The starting design was an 83-residue minibinder that sat against its target, a BLUF domain-containing protein from Gammaproteobacteria, mainly through its first helix and fourth strand. All structures and binding effects described here are computed predictions and may be mistaken.

Target sequence: MVIRLIYVSSATRRLDEDELVFLLNQARSRNERQQVTGLLLHAGGNFIQVLEGSEEDVEAIYHSIQKDERNKGHIVIEKGPISERAFPHWTMGFEDLTPDRKAKVKGYSEFLNREMKPDEILNNADYLVSILYEFKKNI

Starting design: SNLSIIELIFVMLIVADAIAKKRAGEMKEDTITAPIPTPDGILPVEINLRKKSADMFKLTITWEDKDGKKRELEAVVLVFFFN

Modelled complex:
Amino acid sequence: MVIRLIYVSSATRRLDEDELVFLLNQARSRNERQQVTGLLLHAGGNFIQVLEGSEEDVEAIYHSIQKDERNKGHIVIEKGPISERAFPHWTMGFEDLTPDRKAKVKGYSEFLNREMKPDEILNNADYLVSILYEFKKNI
Amino acid sequence: SNLSIIELIFVMLIVADAIAKKRAGEMKEDTITAPIPTPDGILPVEINLRKKSADMFKLTITWEDKDGKKRELEAVVLVFFFN
């Protein structure tokens, strides 16, 4: 069973390119038997990461990253089973978020009309997961 | 002002799709214009992807804020394939 885990965290300091490669290679070394794919975005003092794979493998990598002192304040945005990996049609899903369709997504306008800090994301996790799920469904 | 974490999640998801398409040979463009939802409405954002290695892309994200000022954010995306 393949799952997706999406989380955000704060960088303890800005990391340069070499430090990010080192972090990635450390995670790979700790989990070299895993069949996990994903992305990590580092910008504006934050990390946003998507991991896809078996729950056991994804959790092993997530726990390895959580122990790294270069990041803190991890907040899970989404965790659950998926039918297939990657987002091949994600761009089309954005085009479906016209003003008319935004009114149909539970919590969409409230989510998008608020500037949210990391701790506020935790308090609104159900809304965030709902928004991401509805967004993906409209691909 | 910079993009919020929520807006960056949308950017990351768009970039994930673009990288997957590039690896499948379904996309050749290095610049994406995407509508990003924000509290003030849909924000057109330009995302320039620069491949640095098999596993690393650098992004330049540009937009105009509500006052018409051009804004820019640099980001790094790392891609994990362990198989």
């Amino acid at each position: 069973m393949v799952i997706r885990l999406i989380y955000v965290s704060s960088a303890t300091r800005r990391l340069d390119e070499d430090e990010l490669v080192f972090l990635l290679n450390q995670a790979r070394s700790r989990n070299e038997r895993q069949q996990v794919t994903g992305l990590l975005l580092h910008a504006g003092g934050n990390f946003i990461q998507v991991l896809e794979g078996s729950e056991e493998d994804v959790e092993a990598i997530y726990h390895s990253i959580q122990k790294d002192e270069r990041n803190k304040g991890h907040i899970v945005i989404e965790k659950g089973p998926i039918s297939e990996r990657a987002f091949p049609h994600w761009t089309m899903g954005f085009e479906d978020l016209t003003p008319d369709r935004k009114a149909k997504v539970k919590g969409y306008s409230e989510f998008l009309n608020r500037e949210m800090k990391p701790d506020e994301i935790l308090n609104n996790a159900d809304y965030l997961v709902s928004i991401l799920y509805e967004f993906k469904k409209n691909i | 002002s910079n993009l919020s974490i929520i807006e960056l999640i949308f950017v990351m998801l768009i970039v994930a799709d673009a990288i997957a398409k590039k690896r499948a040979g379904e996309m050749k463009e290095d610049t994406i214009t995407a509508p990003i939802p924000t509290p003030d409405g849909i924000l057109p954002v330009e995302i320039n992807l620069r491949k640095k290695s098999a596993d690393m892309f650098k992004l330049t994200i540009t937009w105009e804020d509500k006052d018409g000022k051009k804004r820019e954010l640099e980001a790094v995306v790392l891609v994990f394939f362990f198989n």

The binder's fourth strand paired with a target strand, with Val76, Leu78 and Phe80 forming backbone hydrogen bonds to the target's His42, Leu40 and Gly38. Their side chains faced the target helix bearing Leu20 and Leu24, while the binder's Val77 and Val79 lay on the other face, over target Leu39 and Leu41. The binder's first helix covered the adjoining hydrophobic surface, including target Ile48, Val50, Phe87 and Trp90.

## Design 1: positions 12, 63 and 77

Changing the binder's methionine 12 to leucine, tryptophan 63 to tyrosine and valine 77 to isoleucine was predicted to leave binding about the same. In the helix, Leu12 kept methionine's contacts with target Leu41, Ile48 and Val50 and added Leu39. Ile77 covered target Leu39 and Leu41 as valine had, and position 63, in the third strand, had no steady contact in either form. These conservative edits apparently preserved the hydrophobic fit, and the starting design remained the running best.

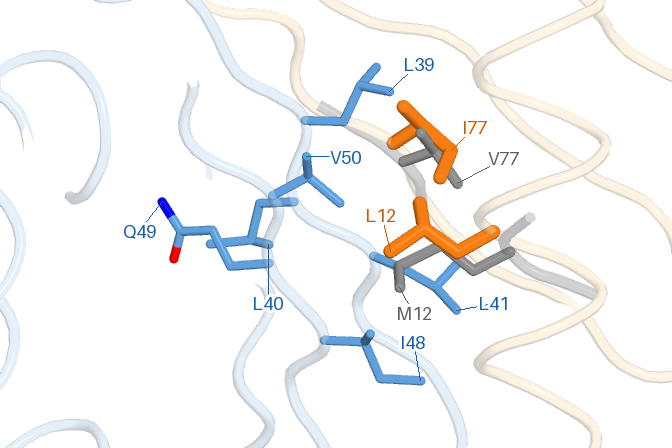
Methionine 12 to leucine and valine 77 to isoleucine near target Leu39, Leu41, Ile48 and Val50, with old side chains gray, new ones orange and target residues blue. Only one of the repeated predictions is pictured each time, with dashes for its possible hydrogen bonds; the text counts only contacts that most of the models share.

## Design 2: position 14

Isoleucine 14 to alanine made little difference to predicted binding. This helix residue had rested against target Trp90 and Phe94, and alanine's methyl group held neither contact. That packing therefore seemed dispensable.

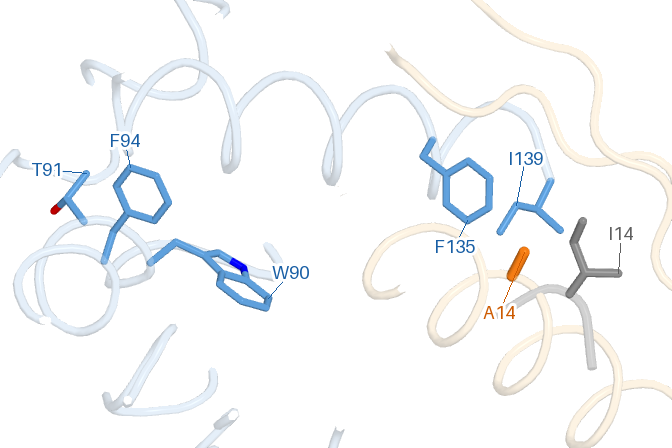
Isoleucine 14 to alanine, with target Trp90, Phe94 and Phe135.

## Design 3: position 6

With isoleucine 6 changed to glutamate, binding was expected to match the running best. The helix position exchanged its contacts with target Phe111, Met116 and Leu128 for one with Phe135. Burying a charge is usually costly, so the tolerance suggested that glutamate could stay partly exposed to water.

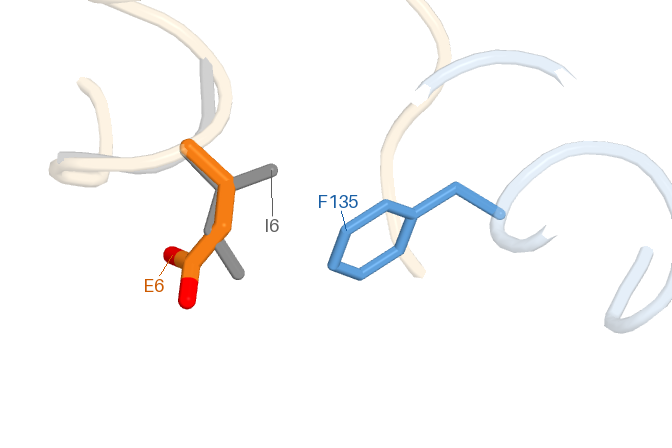
Isoleucine 6 to glutamate beside target Phe135, with the old binder laid onto the new pose.

## Design 4: position 12

Methionine 12 to valine was predicted neither to improve nor to impair binding. The shorter side chain retained target Leu41 and Ile48 but no longer reached Val50. Together with design 1, this implied that the site accepted aliphatic side chains of several shapes.

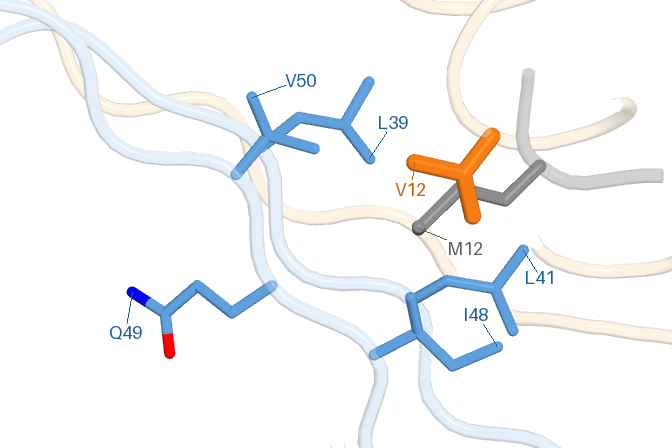
Methionine 12 to valine, with target Leu41, Ile48 and Val50.

## Design 5: position 21

Editing lysine 21 to arginine left predicted binding essentially unchanged. Lysine, in the first helix, had only grazed target Pro88, and arginine found no lasting partner. The edit conserved a positive charge at the margin of the interface, where little was probably at stake.

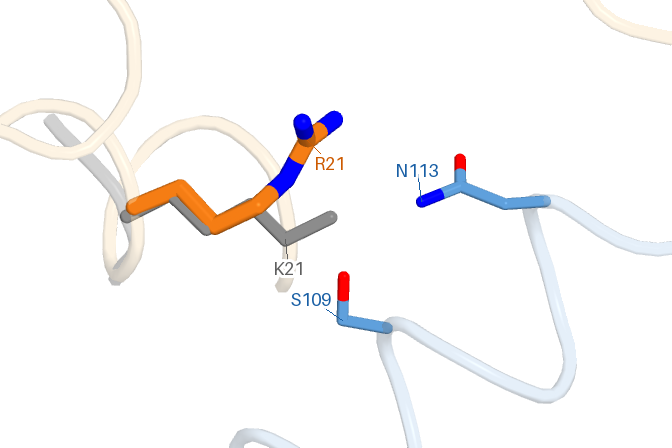
Lysine 21 to arginine, with target Ser109 and Asn113 and the old binder superimposed on the new pose.

## Design 6: position 39

Proline 39 to tyrosine had no clear effect on computed binding. The loop proline had lain against target Leu112 and Asn113, whereas tyrosine met Ser109, Glu110 and Asn113. The pose shifted, and losses elsewhere, including the backbone hydrogen bond from binder Phe82 to target Val36, may have offset any benefit from the larger ring.

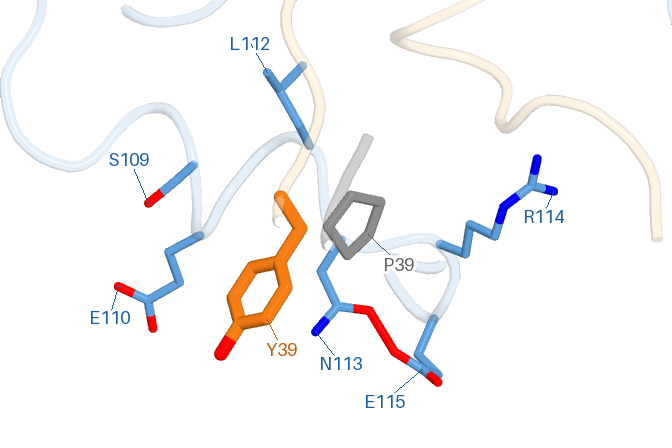
Proline 39 to tyrosine, with target Ser109, Glu110, Leu112 and Asn113.

## Design 7: positions 5, 37 and 82

Isoleucine 5 to tyrosine, proline 37 to isoleucine and phenylalanine 82 to tyrosine were together predicted to hold binding level. In the helix, Tyr5 kept target Val8 and Asn46, hydrogen bonding to the latter, but lost Ile121. Position 37, in the first strand, left target Phe94 and only brushed Ile121 and Leu122. Loop residue Tyr82 gained a hydrogen bond to the backbone of target Arg28 and a contact with Asn31, while giving up Val36 and Ile61. The gains and losses may have cancelled.

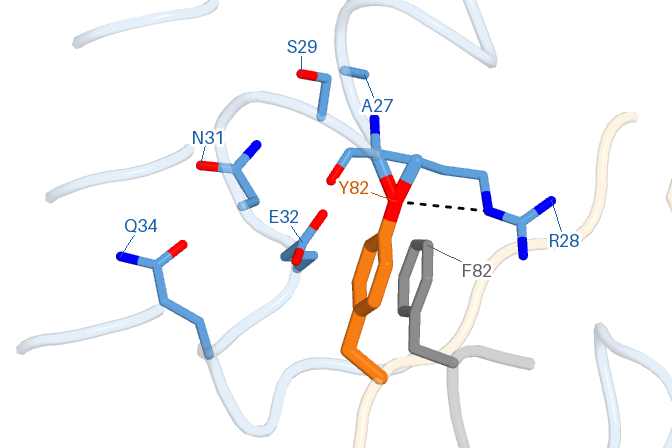
Phenylalanine 82 to tyrosine near target Arg28 and Asn31, with the old binder laid onto the new pose.

## Design 8: positions 38, 79 and 80

The combination of threonine 38 to isoleucine, valine 79 to asparagine and phenylalanine 80 to aspartate was predicted to impair binding. Loop residue Thr38 had scarcely reached target Leu112, but Val79 had covered target Leu39, and Phe80 had nestled among target residues including Leu24, Leu40 and Leu51. The edited binder could not be placed reliably, so its contacts were unknown. Putting polar residues that form strands poorly into a hydrophobic pairing strand was a plausible cause, although no single edit could be blamed.

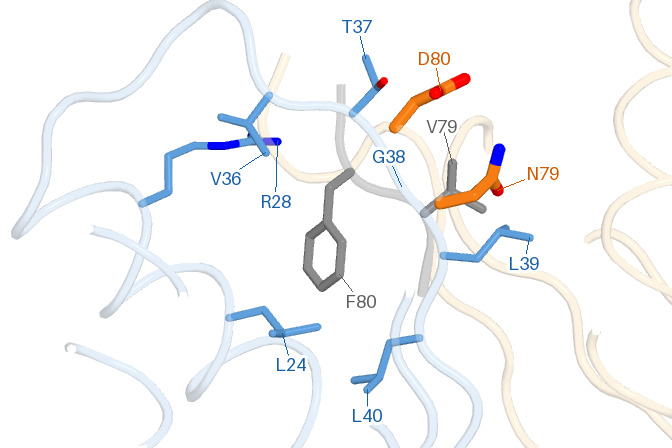
Phenylalanine 80 to aspartate and valine 79 to asparagine, with target Leu24, Gly38, Leu39 and Leu40.

## Design 9: position 80

Phenylalanine 80 to serine left predicted binding close to that of the running best. Serine lost most of the ring's packing but kept target Thr37 and the backbone hydrogen bond to Gly38. In the shifted pose, binder Met56 reached target Leu24, perhaps compensating. Loss of the ring alone was thus unlikely to explain design 8.

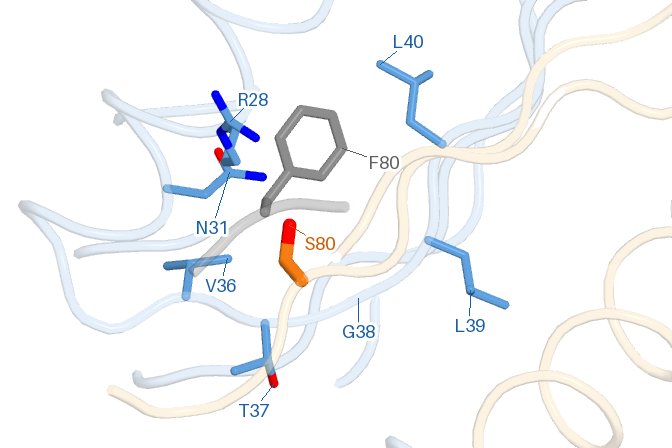
Phenylalanine 80 to serine, with target Thr37, Gly38 and Leu39.

## Design 10: position 17

Replacing aspartate 17 with lysine was predicted to have little effect on binding. Aspartate had lain against target Phe87 and Pro88, while lysine, after a shift in pose, only skimmed Leu97, Phe111 and Leu112. Neither formed a salt bridge, which may be why this helix position tolerated a reversal of charge.

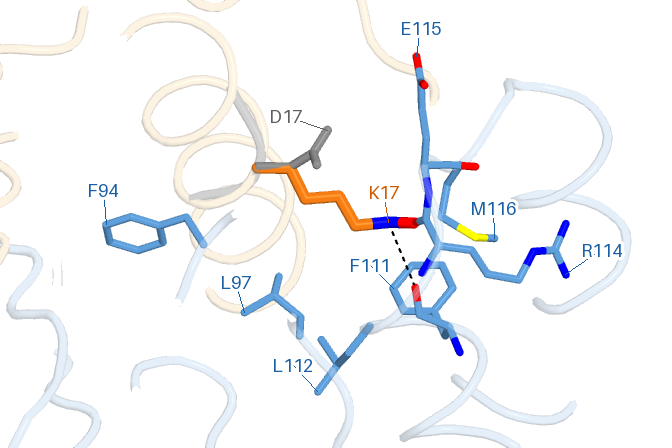
Aspartate 17 to lysine near target Leu97, Phe111 and Leu112, with the old binder overlaid on the new pose.

## Design 11: position 77

Valine 77 to leucine was predicted to improve binding greatly, and this design replaced the start as the running best. Valine had touched target Leu39 and Leu41, whereas leucine engaged only Leu41, and binder Met12 lost target Val50. The contacts therefore did not explain the gain. Since isoleucine had brought no benefit among the edits of design 1, leucine's branching farther from the backbone may have mattered more than its size. Leu77 was carried forward.

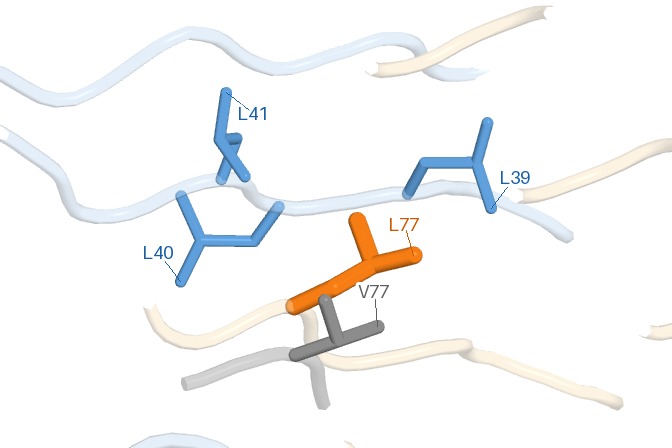
Valine 77 to leucine, with target Leu39, Leu40 and Leu41.

## Design 12: position 81

On the new running best, phenylalanine 81 to tyrosine produced no appreciable change in predicted binding. A glancing contact between this loop residue and target Thr37 became firmer. The added hydroxyl made no hydrogen bond to the target, however, and seemed to contribute little.

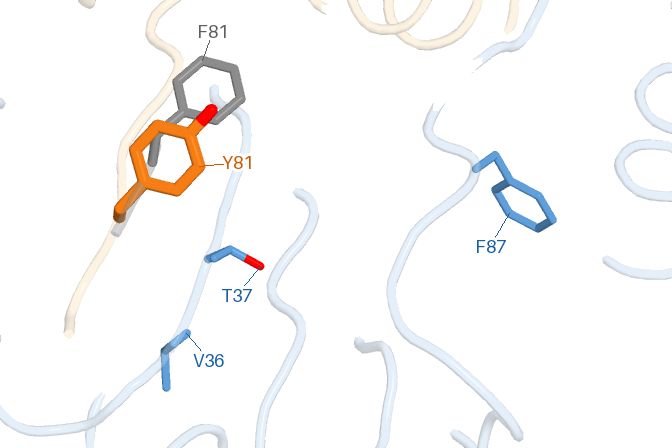
Phenylalanine 81 to tyrosine, with target Val36, Thr37 and Phe87.

## Design 13: position 14

Modelled binding stayed much the same when isoleucine 14 was changed to methionine. In the running best, Ile14 had no persistent target contact, and the more flexible methionine made none either. As in design 2, little appeared to depend on this side chain.

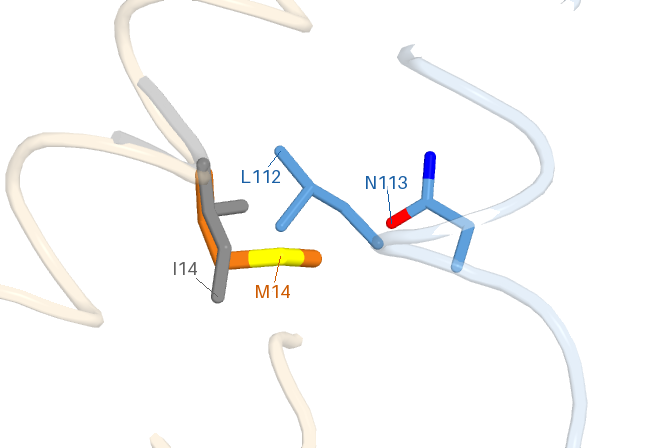
Isoleucine 14 to methionine, with target Leu112 and Asn113 and the old binder laid onto the new pose.

## Design 14: position 8

Leucine 8 to phenylalanine was predicted to impair binding severely. In the running best, this helix residue sat against Leu41 and Ile48 on the target's strands, and with phenylalanine no dependable arrangement of the complex emerged. Both residues are hydrophobic, so the likelier difficulty was a rigid ring too bulky for the space between helix and sheet.

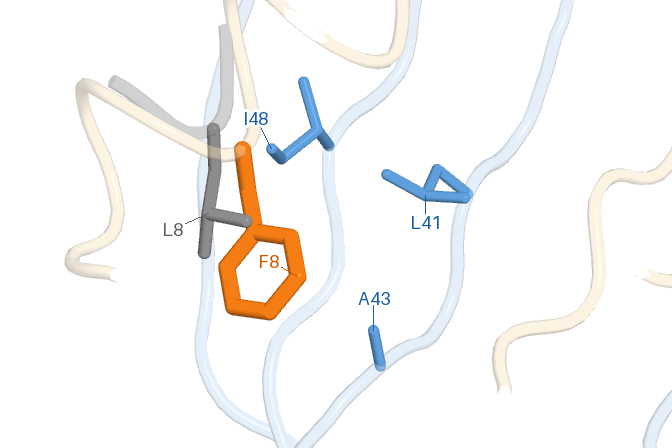
Leucine 8 to phenylalanine, with target Leu41, Ala43 and Ile48.

## Design 15: position 78

Changing leucine 78 to valine was expected to leave binding about where it was. The strand residue lost its packing against target Leu20 and Leu40 but kept Leu24 and the backbone hydrogen bond to Leu40. The preserved pairing, along with a salt bridge gained between binder Lys52 and target Glu17, may have cushioned the loss.

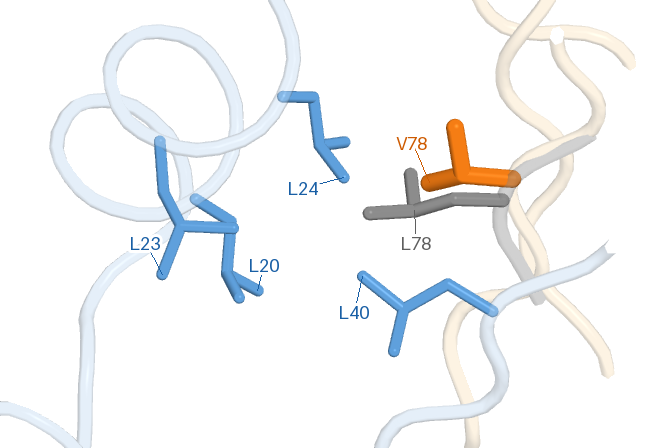
Leucine 78 to valine, with target Leu20, Leu24 and Leu40.

## Design 16: position 13

Leucine 13 to phenylalanine was predicted to improve binding, and the edit joined Leu77 in the running best. Leucine had been touching target Leu132, and phenylalanine kept that contact while also reaching Phe87. The pose shifted, bringing binder Ile9 onto target Ile6 and binder Leu73 onto target Ala43. Unlike position 8, this part of the helix apparently had room for a ring, as well as an aromatic partner for it.

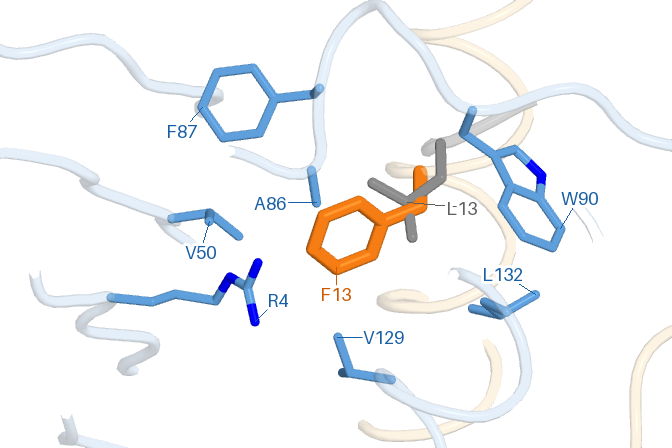
Leucine 13 to phenylalanine, with target Val50, Phe87, Trp90 and Leu132.

## Design 17: positions 52, 76 and 82

Together, lysine 52 to arginine, valine 76 to isoleucine and phenylalanine 82 to tyrosine were predicted to improve binding, and all were kept. Arg52, in the second strand, maintained the salt bridge to target Glu17. Ile76 retained target Leu20 and the backbone hydrogen bond to His42 while adding Leu24, and position 82 moved from target Arg28 to Thr37. As the pose shifted, target Leu24 also gained binder Met56 and lost binder Phe80. Better packing along the target helix was a possible explanation, but the gain could not be assigned to any one edit.

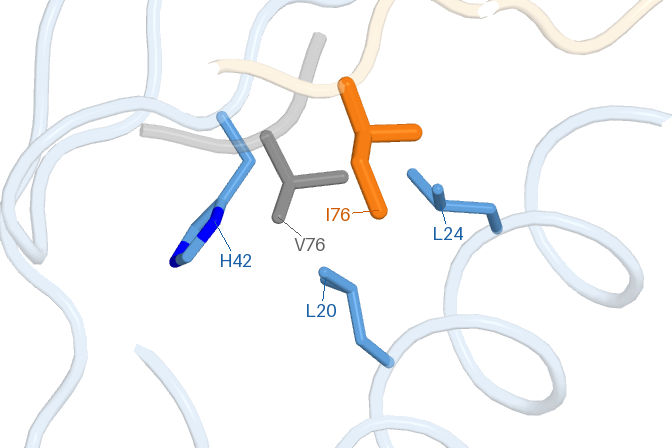
Valine 76 to isoleucine, with target Leu20, Leu24 and His42.

## The best design and the target's preferences

Design 17 was the best overall, with a confidently modelled interface and far better predicted binding than the start. It differed from the start by Phe13, Arg52, Ile76, Leu77 and Tyr82.

Final design: SNLSIIELIFVMFIVADAIAKKRAGEMKEDTITAPIPTPDGILPVEINLRKRSADMFKLTITWEDKDGKKRELEAILLVFFYN

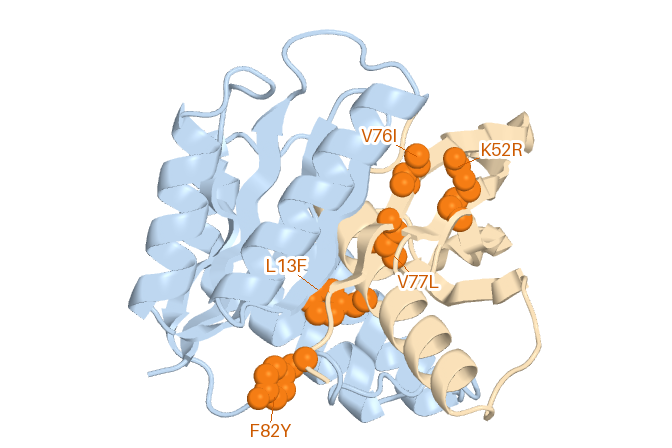
The whole final complex, with the target pale blue, the binder pale orange and side chains that differ from the start as orange spheres.

The predictions favored a binder that paired a hydrophobic strand with the target through the backbone of positions 76, 78 and 80, and laid a helix over the neighboring sheet. The clearest side-chain preferences were leucine at 77, against target Leu41, and phenylalanine at 13, which in the final complex lay among target Val50, Phe87, Trp90, Met92 and Leu132. Position 8 favored leucine over phenylalanine, while position 12 accepted methionine, leucine or valine. Isoleucine at 76, arginine at 52 opposite target Glu17, and tyrosine at 82 were supported only as a group.

Binder positions 6, 14, 17, 21, 39 and 81 were indifferent to the edits tried, and positions 78 and 80 tolerated smaller side chains with their backbone hydrogen bonds intact. The predictions argued against a bulky ring at position 8 and, less certainly, against placing asparagine and aspartate together at 79 and 80 in the pairing strand.